# Shaping a nanobody against a dodecin domain protein

The target is a dodecin domain-containing protein from the PVC group of bacteria. Its site spans a helix, neighboring strands and adjoining loops, and is rich in histidines and other polar side chains.

Target sequence: MSASQEKKNQNHFEHSDIIRIIGHSHKSFDDAVEMAIKQLTSPQPGHDHHPNRKLVAFKIVEMGGALEHDPQQKNCDIIHFSVTMDIEARHVHSS

Starting nanobody (VHH): EVQLVESGGGLVQAGGSLRLSCVASGITISGDELAWYRQPPGNERDWVATITDSRTFYADSVKGRFTVSRDNAKNTLYLQMNSLEPEDTATYYCWDNDNPIWGQGTLVTVSS

Computed backbone of the complex, before any changes:
């Protein structure tokens, strides 16, 4: 395990990790994607362990939402958007 | 300096109730989209509830048991948690979509 990680840390070739996260929004899927990313990049006391972690890409794993519908009524509203994402992160060394 | 400070967590038996508070400083929360998240031990942070100016939204697992509200005059977001279950055990965080920082959170432990 450790040897495999060390072998992948050359020059511009960094070892990649995948972080699975879920974004949530009442507005849209686009906003839900942004919220997922902000969860990882926003400051958090006692959890500032990632100054050398660069988020480089994401892939959507699943999209979903919640509906609000009274069967006695004609309208059905979308009230929530969720996206499950895999975010690729690479460890970078300073300077 | 912008801060979100959660409080009101503690140890409670299943079926019990707790009310969480989140006091904001350095910003005004009026008009903002606000949310509660929770992080169960050893797991990722999960969405719990959202409040906008006009609506509230809840994760399915908490609907009918939790109520989100806010008091703009006190710059405070609340989460009323009723009929608590052991699965609700987590550190609870408030979140302001327009000023995205995390506080330290407040631990809720629900014993069976």

Numbering runs sequentially along each chain, without an antibody scheme. All structures and binding effects here are model predictions, so experiments might show something different.

Initially, the binder's CDR3 and nearby framework cover the target's M35, K38, Q39 and S42 to P45, while CDR1 and CDR2 reach toward target H26 and I79. Each round mutates the template, meaning the best design so far, and is compared with it.

## Round 1

R55→K/W95→F/P100→W scores below the template. In CDR2, R55 forms a salt bridge with target E68 and lies against I79. In CDR3, W95 covers target K38, Q39 and S42, while P100 touches K38 and hydrogen-bonds to S42 through its backbone. The variant has no reliable pose, and no single mutation can be blamed.

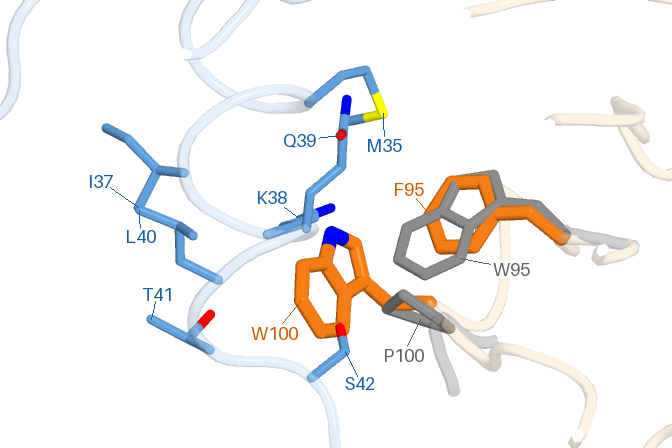
P100→W and W95→F overlaid on the template's pose near target K38, Q39 and S42, with old side chains gray, new ones orange and target residues blue. Only one of the repeated predictions is pictured each time, with dashes for its possible hydrogen bonds; a bond that most other predictions lack is treated as absent in the text.

## Round 2

E33→S/F57→G/P100→M comes out behind in the prediction. E33 in CDR1 hydrogen-bonds to target H26, and F57 in CDR2 rests on target I79. Serine shortens the first side chain and glycine removes the second, so both contacts may suffer, but the new placement is uncertain.

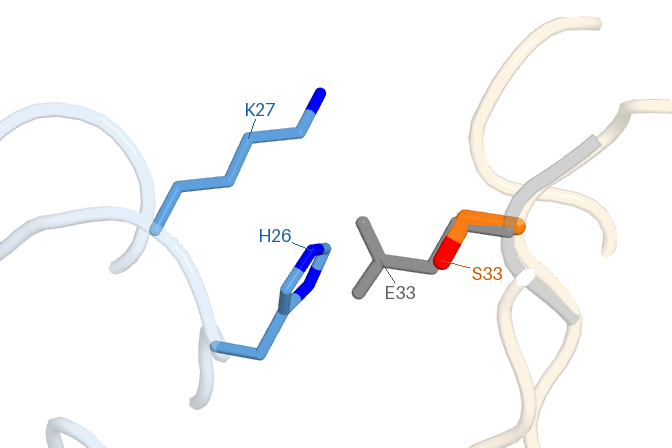
E33→S laid onto the template's pose beside target H26 and K27.

## Round 3

P100→Q alone is predicted to bind worse. Glutamine's own contacts are unresolved. Proline's ring restricts the backbone, so it may hold CDR3 in shape against target K38 and S42.

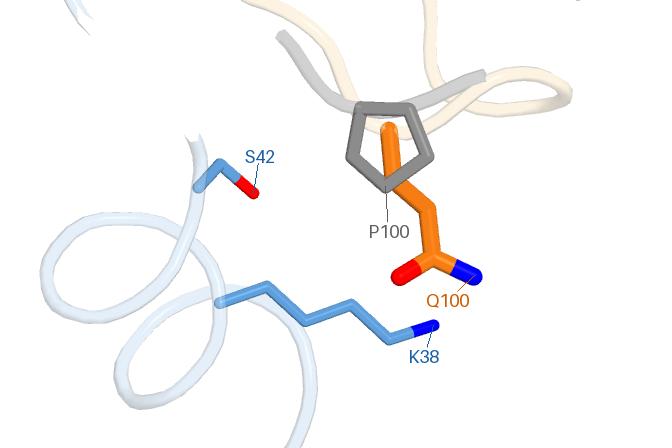
P100→Q with target K38 and S42.

## Round 4

F57→W scores about level with the template, which stays. A larger aromatic ring could still cover target I79, but the model cannot place this variant with confidence. Extra bulk brings no evident benefit.

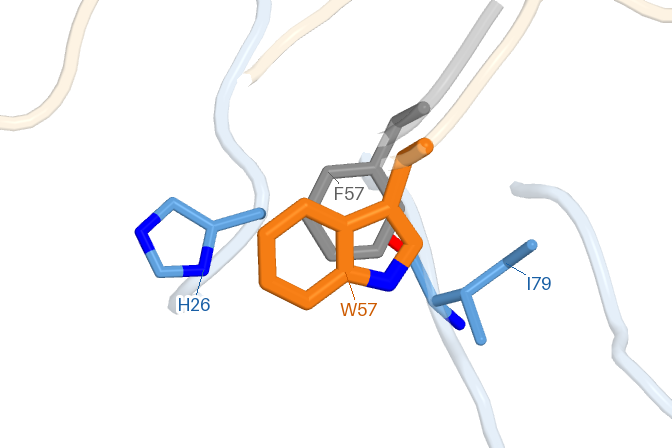
F57→W near target H26 and I79.

## Round 5

With W95→S, the design scores below the template. Tryptophan offers a broad surface to target K38, Q39 and S42, including the hydrocarbon stems of the first two. Serine probably cannot fill that space, though no dependable pose confirms this.

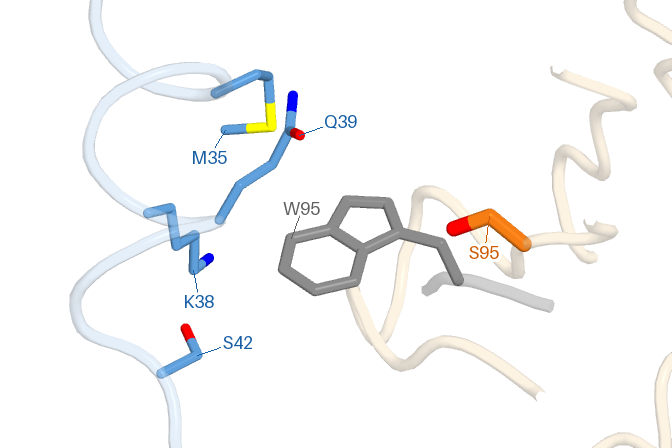
W95→S facing target M35, K38, Q39 and S42.

## Round 6

F57→E/N97→D/I101→L is predicted to bind worse. The original residues rest on target I79, M35 and P43, respectively, the last two from CDR3. Putting acids beside nonpolar groups could be costly, but the geometry is unsettled and the three effects cannot be separated.

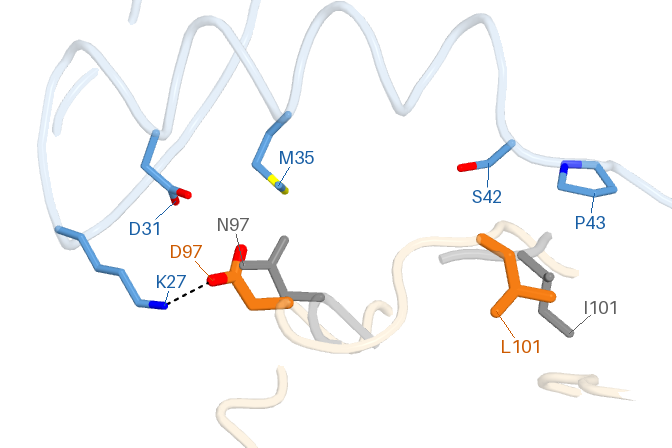
N97→D and I101→L near target D31, M35 and P43.

## Round 7

T52→K comes out ahead in the prediction and becomes the template. In CDR2, threonine has no lasting target contact, whereas lysine lies against target H26, plausibly helped by its longer reach. Framework Y93 also gains contact with target Q44, so the benefit may extend beyond the mutated position.

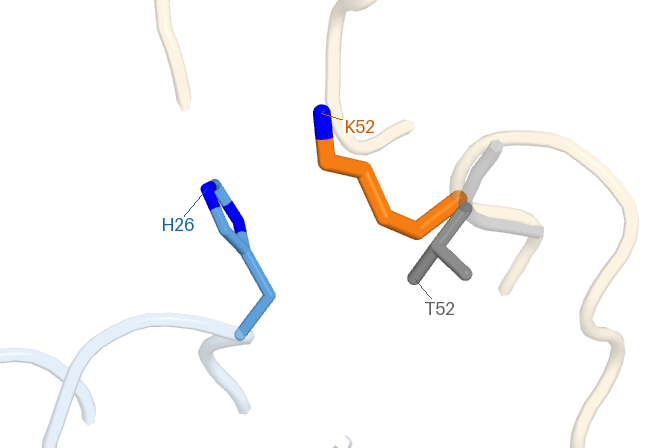
T52→K at target H26, with the old binder laid onto the new pose.

## Round 8

A35→N/K52→M/W95→H scores far below the new template. A35 in CDR1 has no regular target contact to lose, but K52 meets target H26 and W95 covers the target helix. Histidine's smaller ring may cover it poorly, although without a trustworthy pose any of the three could be responsible.

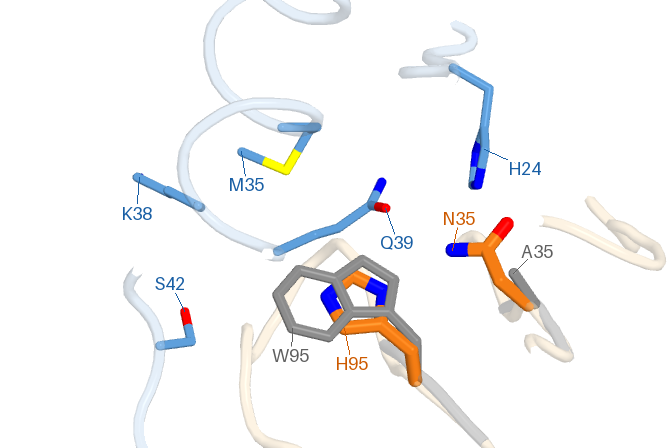
W95→H and A35→N overlaid on the template's pose near target H24, M35 and Q39.

## Round 9

W95→V on its own is predicted to bind far worse. Valine is nonpolar but short and branched, and the resulting complex is poorly defined. Together with the serine result, this suggests that target K38, Q39 and S42 call for a broad side chain, with hydrophobicity alone insufficient.

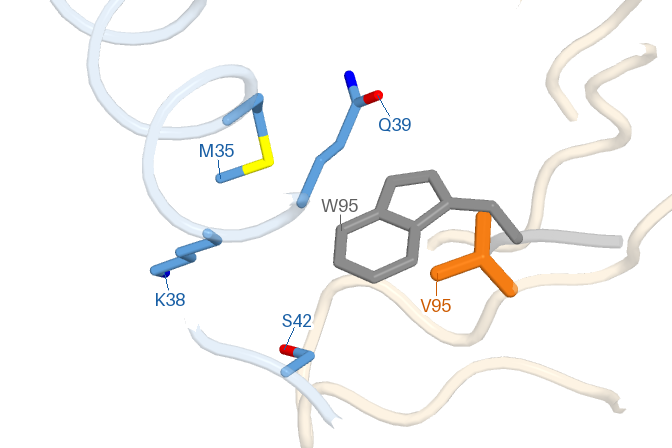
W95→V beside target K38, Q39 and S42.

## Round 10

T50→H/W95→D falls far behind in the prediction. T50 in CDR2 only grazes target H24 and H80, and histidine might crowd them. Aspartate could in principle pair with target K38, but it gives up tryptophan's surface. No convincing pose emerges to test either idea.

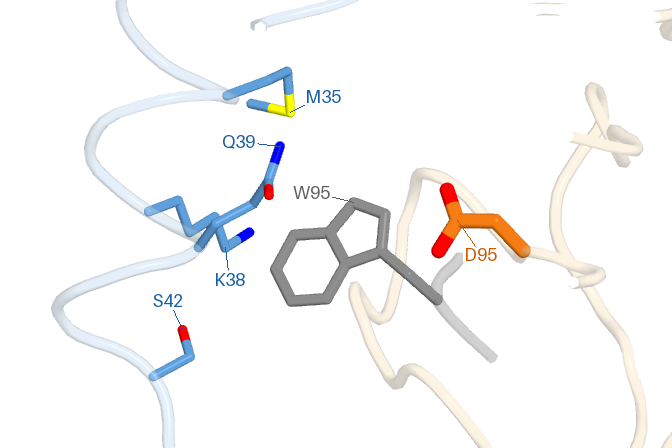
W95→D with target M35, K38, Q39 and S42.

## Round 11

F57→L/W95→L also scores far below the template, where F57 now rests on target A66 and H80. Both mutations trade flat rings for smaller aliphatic groups, and the new contacts are unknown. Given the earlier single mutations, losing W95 may be enough to explain the drop.

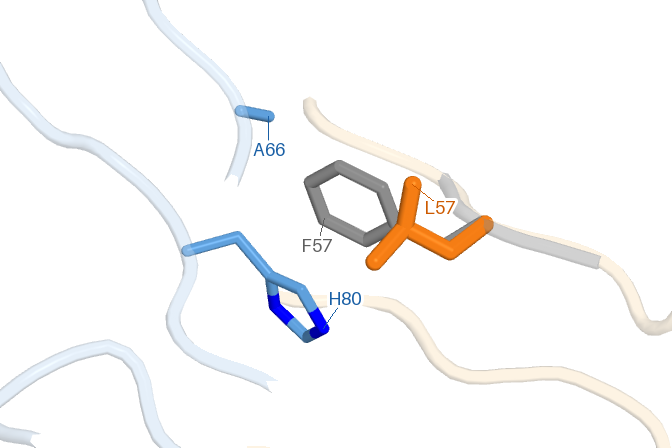
F57→L laid onto the template's pose near target A66 and H80.

## Round 12

The model expects R55→P/F57→I/P100→E to bind worse. Proline cannot keep R55's salt bridge to target E68 and may distort CDR2, while isoleucine removes the ring beside target H80. Glutamate could attract target K38 but would loosen CDR3. With the pose in doubt, these remain possibilities.

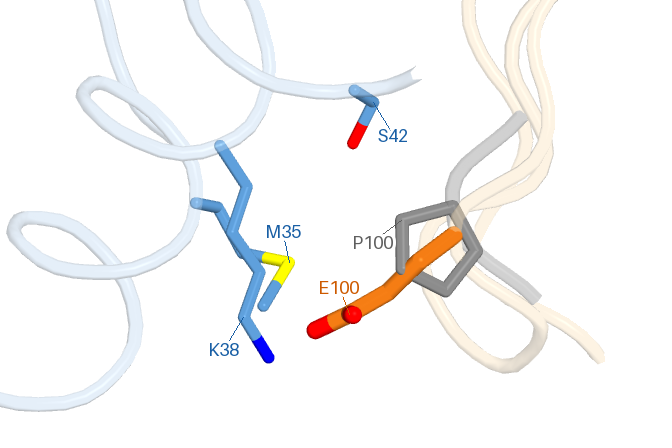
P100→E overlaid on the template's pose by target M35, K38 and S42.

## Round 13

E33→F comes out far behind in the prediction. Glutamate touches target S25 and hydrogen-bonds to both the backbone and side chain of H26. Phenylalanine's ring can make neither bond, a likely reason for the loss, though its own placement is unclear.

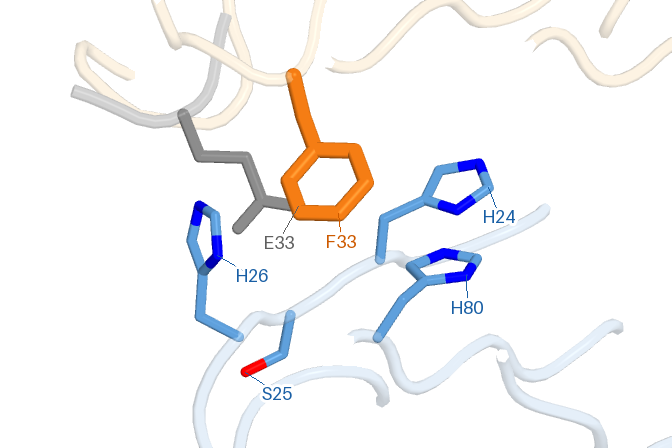
E33→F near target H24, S25, H26 and H80.

## Round 14

T50→S/F57→T scores far above the template, and both mutations carry forward. S50 only brushes target H26 and H80. T57 gives up phenylalanine's contact with target A66, fits against I79 and H80, and hydrogen-bonds to H80. A small hydroxyl-bearing residue seems to suit this histidine, though neither mutation is tested alone.

Elsewhere, binder E33 settles against target H26, while nearing the like-charged D31. Framework Y37 trades a hydrogen bond to the target's I22 backbone for contact with H24, and Y93 leaves target Q44.

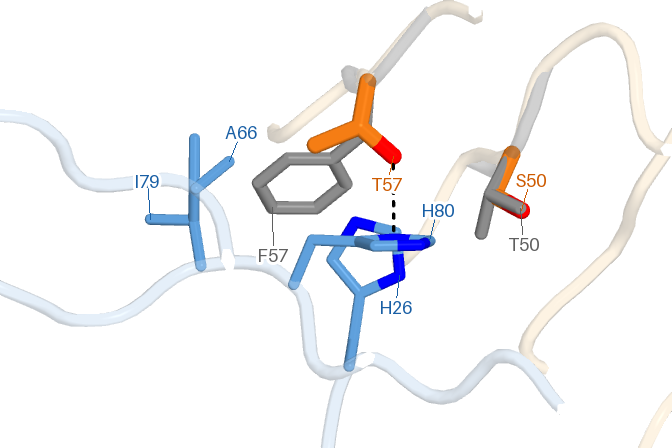
F57→T and T50→S near target H26, A66, I79 and H80, with the old binder laid onto the new pose.

## Round 15

R55→I/P100→L is predicted to bind far worse. I55 keeps contact with target I79 but loses arginine's salt bridges to E68 and D77, and binder T57 slips off I79. L100 retains the contact with target K38 and the backbone bond to S42, even adding M35. Its contacts therefore do not explain the drop; the lost charge at 55 or the lost proline rigidity might.

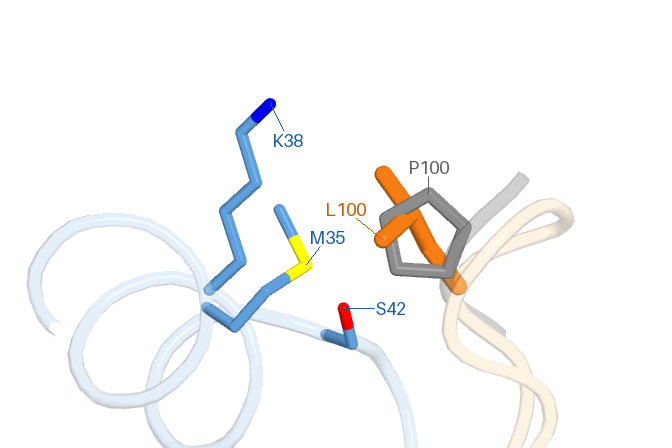
P100→L against target M35, K38 and S42.

## Round 16

K52→T/D53→G/R55→K comes out ahead in the prediction and becomes the template. The restored T52 both touches and hydrogen-bonds to target H26. Position 53, also in CDR2, has no persistent target contact before or after. K55 gives up the salt bridges to target E68 and D77 and lies against H26 and I79, so those bridges appear dispensable here.

Binder S50 now presses on target H26 and T57 hydrogen-bonds to it, while E33 loses its bond to that side chain. CDR2 gathering around this histidine may explain the gain, which belongs to the three mutations together.

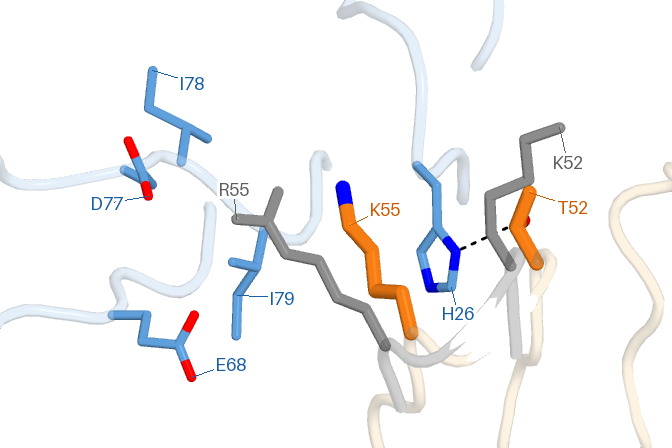
R55→K and K52→T near target H26, E68, D77 and I79.

## Round 17

D98→S scores below the template. In CDR3, aspartate forms a salt bridge with target K27, whereas serine finds no stable partner. Binder S50 and K55 also lose contact with target H26, suggesting that the charge pair helps position the wider interface.

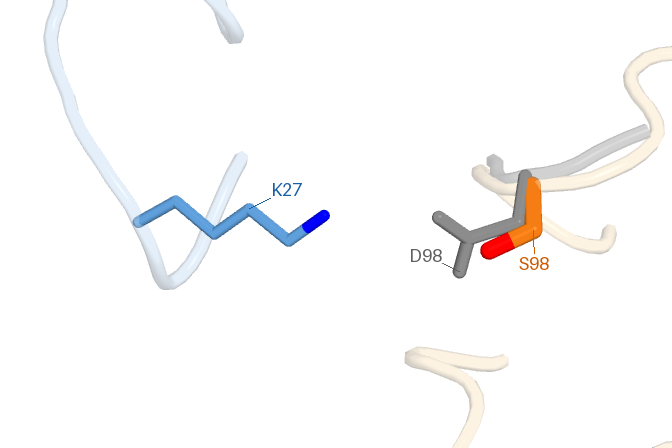
D98→S beside target K27.

## What the predictions favor

The best design is the template from round 16, which scores far above the start and has a confidently predicted interface. Its net mutations are T50→S/D53→G/R55→K/F57→T, all in CDR2.

Final sequence: EVQLVESGGGLVQAGGSLRLSCVASGITISGDELAWYRQPPGNERDWVASITGSKTTYADSVKGRFTVSRDNAKNTLYLQMNSLEPEDTATYYCWDNDNPIWGQGTLVTVSS

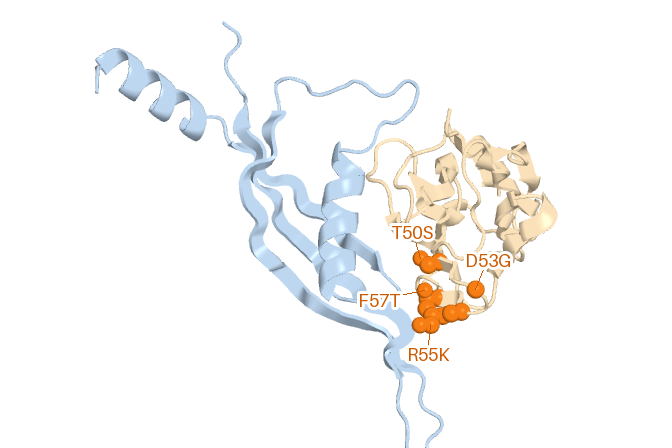
The final complex, with the target pale blue, the binder pale orange and side chains that differ from the start as orange spheres.

At the target's helix and following loop, the predictions favor a broad tryptophan at binder position 95 and a rigid proline at 100. Every variant replacing either scores lower, including the single mutations. Framework Y37, R45, W47, Y93, W102 and Q104 add contacts across the site, but none is tested by mutation.

Around target H26 and H80, the favored combination is small hydroxyl-bearing residues at binder positions 50, 52 and 57, with G53 and a lysine at 55 that reaches target I79. Lysine at 52 helps in the earlier setting, so that preference seems to depend on its neighbors. Binder E33 supplies a hydrogen bond to the target's H26 backbone, and D98 supplies an acidic partner for target K27.

The predictions argue against shrinking W95, replacing P100, putting phenylalanine at 33 or removing the charge at 98, and they show no reward for a larger ring at 57.